Scientist: The target is a DUF3885 domain-containing protein from Listeriaceae, possibly a single domain of it: MSKSFETYFSHNFGKLQLEPPLFYHAPVGIRFELGDPAEMDEEIYFKRVNYRAKRLFQEIFEPSDLIYLVVDKDTDSIRRYLKNKNLKYSLSMDSNSRIILKCKIEDLRCIRMLQAILNVDLIRKPRLRGQCWFINTRTNIIFHAYDDRGLDIVGNEASLLRSLYTQYQDWILDYDRAQIDHYFIE

The starting nanobody, numbered sequentially along its chain, is: QVQLQESGGGLVQPGGSLRLSCAASGSPFFKLTLGWYRQDPGKGRELVALIDSAGDIDYAGSVKGRFTISRDNAKNTVYLEMSSLKPEDTAVYYCNAIHRGADGDEDDFWGQGTQVTVSS

Predicted structure:
């Protein structure tokens, strides 16, 4: 299973490193802002974070999509987010010893898992510390939420991300806007 | 920009207690990492205690068990409860706030400092 992942990943992404921030390493990607850095009301802040992250996740994944979920070493246990306790996973073949799970989106409590990732730097519970990458094998799109501030969506073809770029213009992280525009406007 | 104002410093006898407060404004307080540093004359600032936006705490070894950092997000205030004070705790104590943006940039902000003197 780990050997199967390495073959899949090298074929579709070459020597891409799954490291934060994923955007700067990928052939093409979009960085999205989740939390409003000026928002003074904590509950309004959380609502925007969760709304944007859920919307973007649902744009990328359908329940029946077959994915690789890659969990970095030293990441909190994901067991509470598995609907099927018999799902099998393997370790990566490199020195990072990452957990690799091949499953359908519907096999996971994805929205609850996403919320836990987004809570990592907040008072809210539960938290899922560490790094998790959701890789859609149908579209070769990688979704990586790092915390309440933002997330990266990357791929190997700009055409597969163009709809997302067009629809979510107002959510694109300003700091990287010029580089992101370069992928899609030209 | 974040503005920080410390209070609660003063003169205390060895074994005494003080509570430092730091009021923050100008940024969403619940997103800040907050800390207390101290500085002896002619030396650099050293970390005393840190509390991040998730509420996770770190202490310098020299104060662990004697000092307690806490935050009250409703009041935009961070506290340092100091007990069992020693002459070597004499220093100017500075409140610190760190804001980390989505791009990973960190900005440090500092208060003006408050003097703590532990003397017989």

Colleague: All structures and binding effects here come from computation, not experiment.

Scientist: What does A54Y+A102L do, in CDR2 and CDR3?

Colleague: The mutant ranks lower than the starting design. The binder's A54 rests against target D121 and hydrogen-bonds through its backbone to R127, while A102 lies against target R149 and L173. With both enlarged, the model finds no reliable binding arrangement. Crowding is plausible, but neither edit can be singled out.

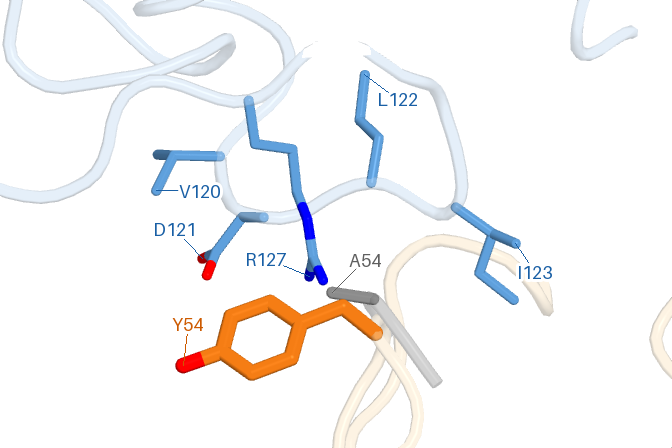
A54Y near target D121 and R127, with the old side chain gray, the new one orange and target residues blue. Dashes in these pictures mark polar contacts in a single prediction; the description keeps to bonds found in a majority of the models.

Scientist: And R100S, in CDR3?

Colleague: It ranks worse too. The binder's R100 makes a backbone hydrogen bond with target R149, although their positive charges sit close together. Serine removes that repulsion, yet the complex becomes uncertain, so the long side chain may give more than its charge costs.

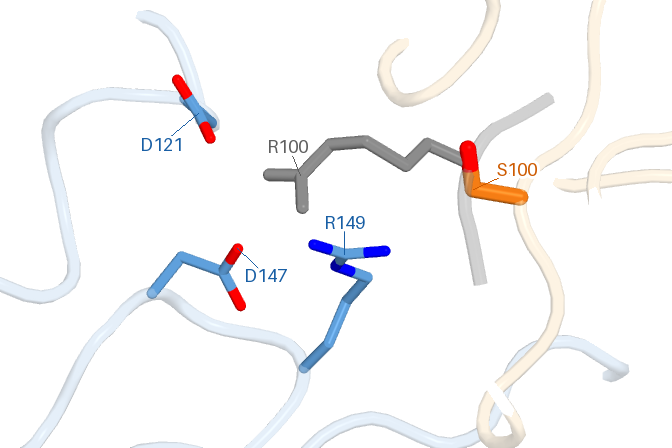
R100S with target D121, D147 and R149.

Scientist: How about G55V, in CDR2?

Colleague: It is predicted to be damaging. The binder's G55 only grazes target I123, and with valine the model cannot place the nanobody convincingly. Glycine permits backbone angles that valine resists, which may matter in this turn.

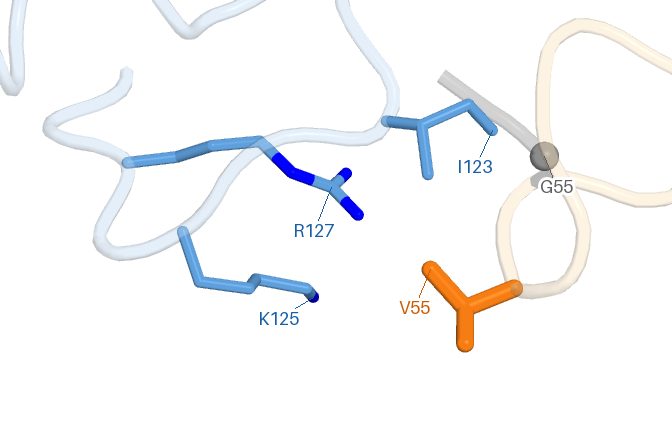
G55V laid onto the earlier design's pose, near target I123, K125 and R127.

Scientist: What happens with A54F alone?

Colleague: This mutant is less likely to bind, by the model. Alanine's fit against target D121 and R127 gives way to an unresolved complex. Both mutants with a ring at 54 have ranked lower, which suggests little room there.

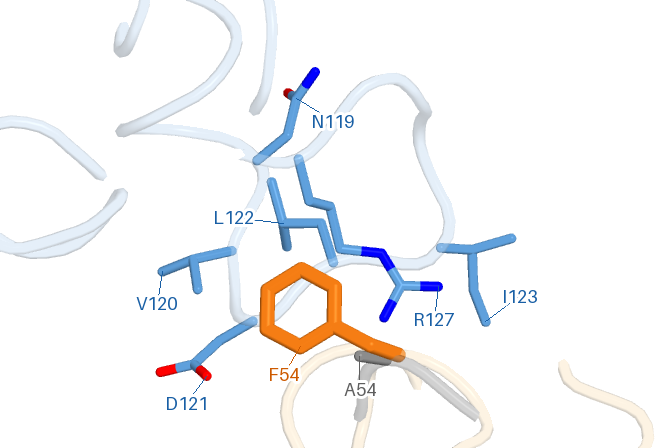
A54F laid onto the earlier design's pose, near target D121, L122 and R127.

Scientist: What about P28R, in CDR1?

Colleague: The modelled interaction gets weaker, so the starting sequence is still the working design. The binder's P28 nestles against the target loop at A38, E39 and M40. Arginine might seem to suit that acidic stretch, but no dependable arrangement emerges. Proline's compact, rigid ring probably matters more than complementary charge.

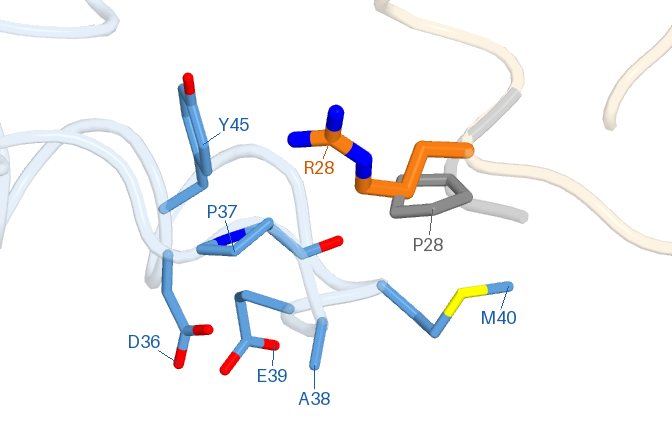
P28R beside the target loop from D36 to M40.

Scientist: And K31L, also in CDR1?

Colleague: It ranks higher and becomes the working design. The binder's K31 touched target Y45 and formed a salt bridge with D148, but also sat near the positive R149. Leucine keeps the Y45 contact and gives up both charge interactions. Elsewhere, binder D56 gains a salt bridge with target R129. A nonpolar side chain seems to suit this spot beside an aromatic ring, even at the cost of an ion pair.

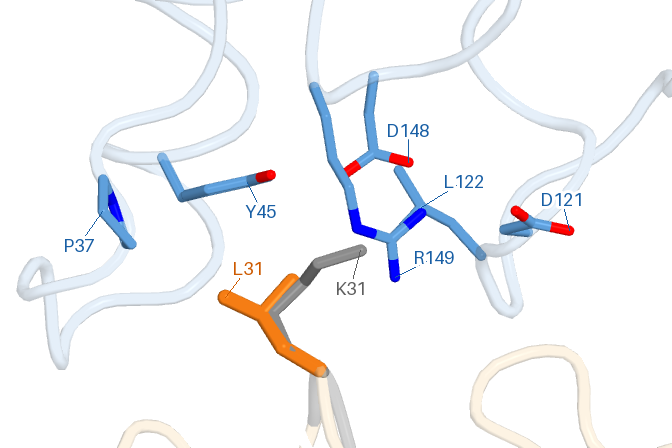
K31L with target Y45, D148 and R149.

Scientist: With that leucine in place, what does D103S do in CDR3?

Colleague: It is predicted to be advantageous, and the working design takes it on. Aspartate and serine both lie against target Y175, so the contacts don't explain the gain. A neutral hydroxyl may be easier than a carboxylate to shield from water there.

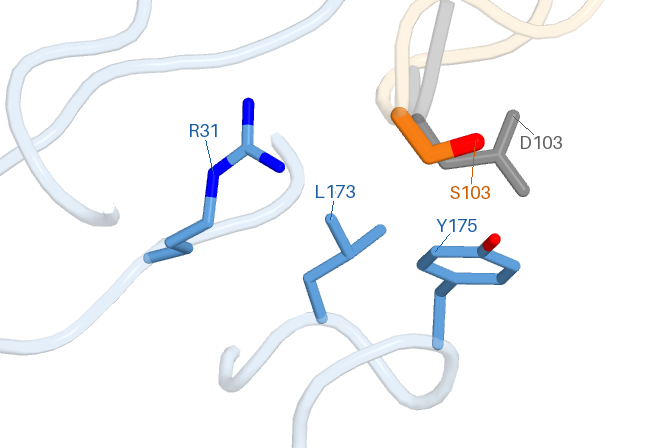
D103S with target R31, L173 and Y175.

Scientist: How does S53T fare, in CDR2?

Colleague: It is predicted to be tolerated, ranking about the same. Either residue hydrogen-bonds to the backbone of target D121, and threonine's extra methyl brings no evident benefit. The working design keeps serine.

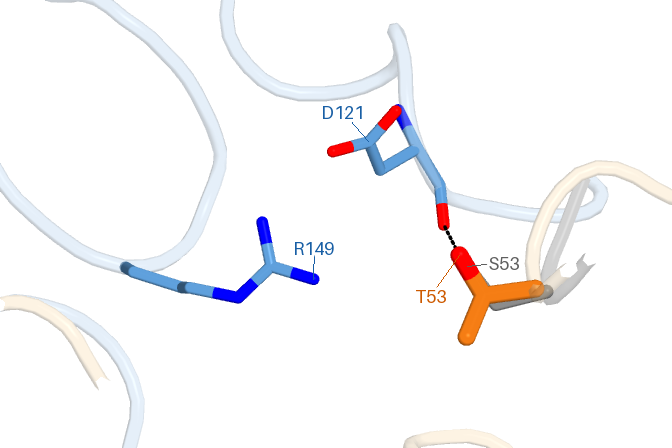
S53T with target D121 and R149.

Scientist: What about H99K+G101Y, both in CDR3?

Colleague: The modelled interaction gets stronger, and both edits join the working design. Before, binder H99 only brushed target P37, and G101 hardly reached R149. Now K99 lies along P37 and hydrogen-bonds to its backbone, while Y101 also settles against that proline. Lysine has the reach for such a bond, and aromatic rings pair well with proline, but their separate contributions are unknown.

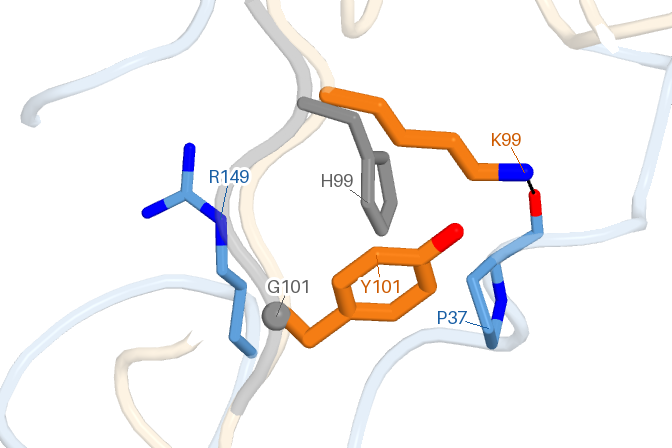
H99K+G101Y with target P37 and R149.

Scientist: And A102E, in the same loop?

Colleague: It ranks far lower. In the working design, A102 touches target R149 and L173 and makes a backbone hydrogen bond with target R31. Glutamate gains a salt bridge with that arginine, plus hydrogen bonds to Y146 and the G150 backbone. However, it also approaches the target's acidic D147 and D152, and binder R100 loses its hold on R149. Repulsion and a shifted neighbour probably outweigh the added bonds.

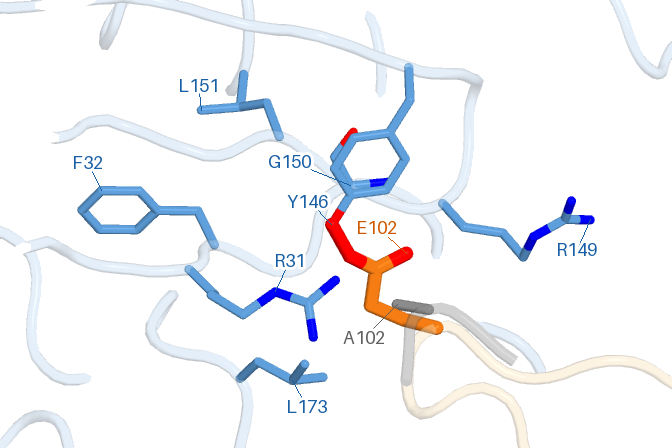
A102E among target R31, Y146, R149, G150 and L173.

Scientist: What does P28A+F30A do, in CDR1?

Colleague: The mutant is much less likely to bind, by the model. The binder's P28 covers target P37 through M40, and F30 lies against D41, E42 and Y45. With two alanines, the nanobody has no clear placement. The lost ring surfaces are a likely cause, though the blame cannot be divided between them.

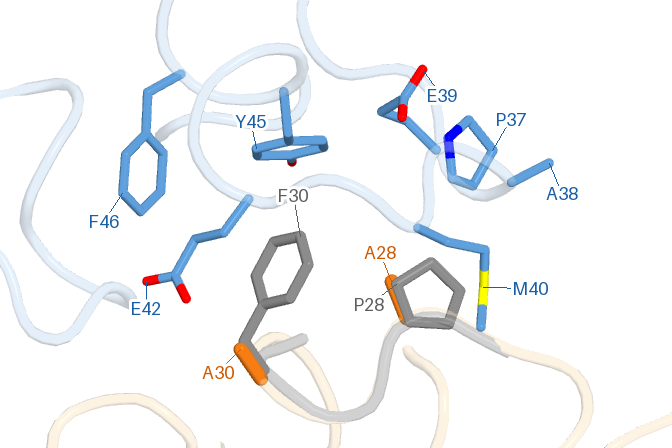
P28A+F30A laid onto the earlier design's pose, near target P37 to M40, E42 and Y45.

Scientist: How about L31E?

Colleague: The modelled interaction gets much weaker. Glutamate loses leucine's contact with target Y45 and puts a negative charge near D148. Binder F30 also slips off target D41, and a new contact between binder A54 and target L122 doesn't compensate. Leucine outranks both charges tried here, consistent with a nonpolar preference.

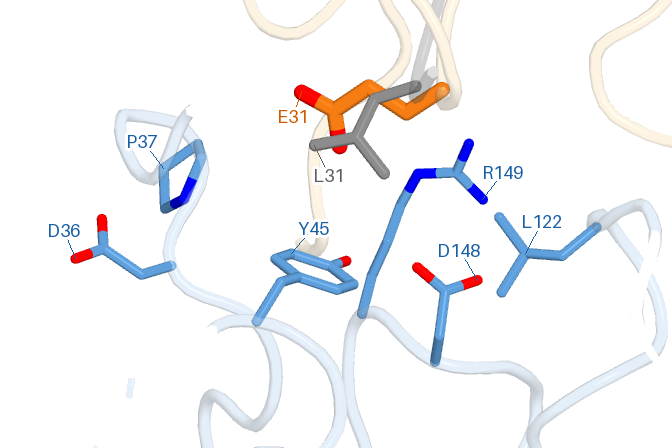
L31E with target Y45, D148 and R149.

Scientist: And K99P?

Colleague: That is predicted to be very damaging. Lysine's hydrogen bond and contact with target P37 vanish, and proline finds no lasting partner. Binder R100 trades its bond with target R149 for salt bridges with D121 and D148, and A102 loses target R31 and L173. Binder A54 gains a backbone bond with D121, but proline appears to reshape CDR3 at too great a cost.

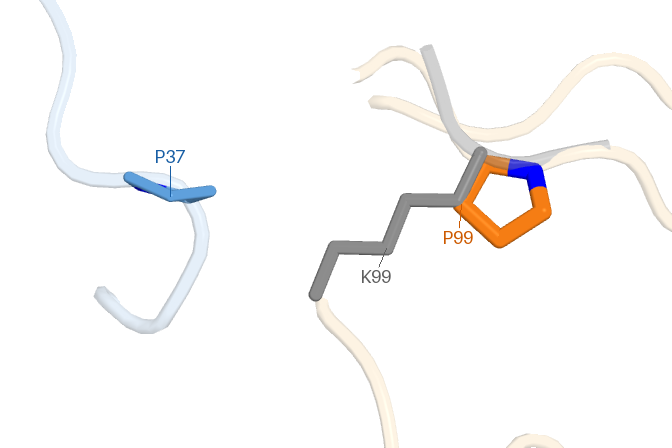
K99P beside target P37.

Scientist: What about S27Y+R100V, in CDR1 and CDR3?

Colleague: It ranks far worse. The binder's S27 skimmed target P37 and M40, whereas tyrosine leans on P37. V100 still touches target R149 but lacks the backbone hydrogen bond. Binder K99 also loses P37, and A102 its bond with target R31. Tyrosine may displace K99, or valine may distort CDR3; the pair doesn't tell us which.

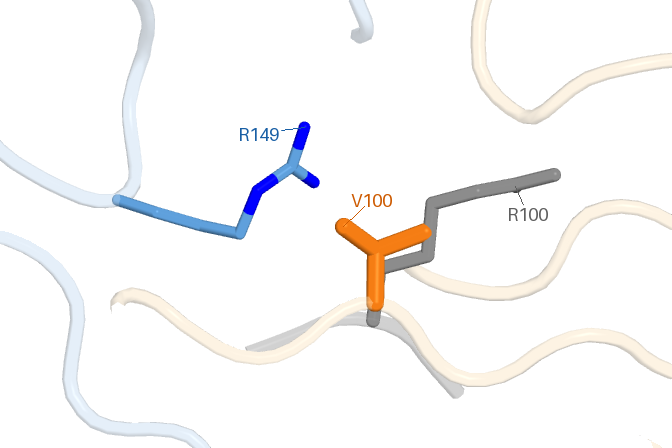
R100V beside target R149.

Scientist: What does S103V do?

Colleague: It ranks much lower. Valine still meets target Y175, but the neighbouring binder A102 loses its backbone bond with target R31. The branched, nonpolar side chain may nudge the loop out of position. With serine ahead of both valine and aspartate, this site seems to prefer something small and neutral.

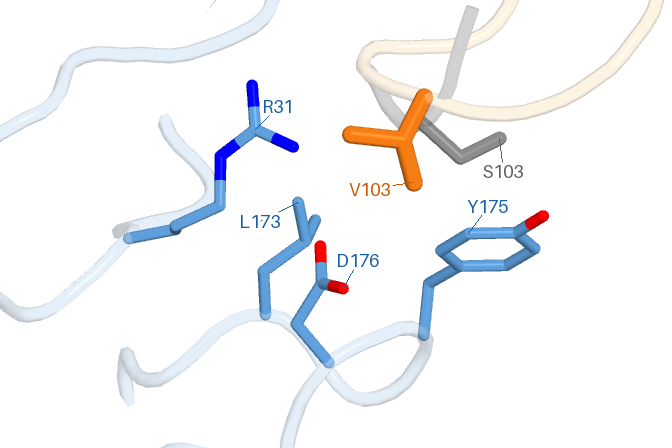
S103V with target R31, L173 and Y175.

Scientist: And P28L+L31V?

Colleague: Binding is far less likely, by the model. In place of P28 against target P37 through M40 and L31 against Y45, there is no trustworthy complex. Both replacements are nonpolar, so shape probably matters too, although neither is assessed alone.

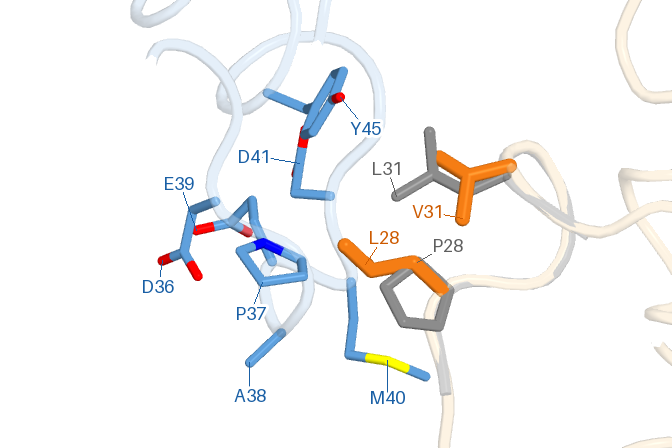
P28L+L31V laid onto the earlier design's pose, near target D36 to D41 and Y45.

Scientist: Which design is best overall?

Colleague: The one with K31L+H99K+G101Y+D103S. It ranks far higher than the start, and its predicted interface is confident. Its sequence is: QVQLQESGGGLVQPGGSLRLSCAASGSPFFLLTLGWYRQDPGKGRELVALIDSAGDIDYAGSVKGRFTISRDNAKNTVYLEMSSLKPEDTAVYYCNAIKRYASGDEDDFWGQGTQVTVSS

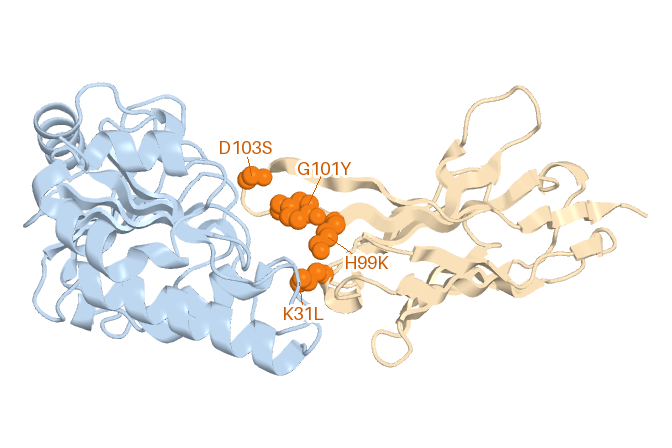
The final complex, with the target pale blue, the binder pale orange and the side chains that differ from the start as orange spheres.

Scientist: So what does this target want from a binder?

Colleague: In CDR1, the predictions favor P28 and F30 against the target's stretch from P37 to Y45, with leucine at 31 beside Y45. In CDR2, they favor serine or threonine at 53 to bond with the target's D121 backbone, small residues at 54 and 55, and D56 paired with target R129.

In CDR3, they favor K99 and Y101 together on target P37, R100 holding R149, a small A102 bonded through its backbone to target R31, and serine at 103 against Y175.

They disfavor charge at binder position 31, bulk at 54 or 55, proline at 99, glutamate at 102 and valine at 103. Every mutant replacing P28 or R100 also ranks lower. Above all, the predictions favor preserving the backbone hydrogen bonds of CDR3, since new salt bridges do not make up for losing them in these mutants.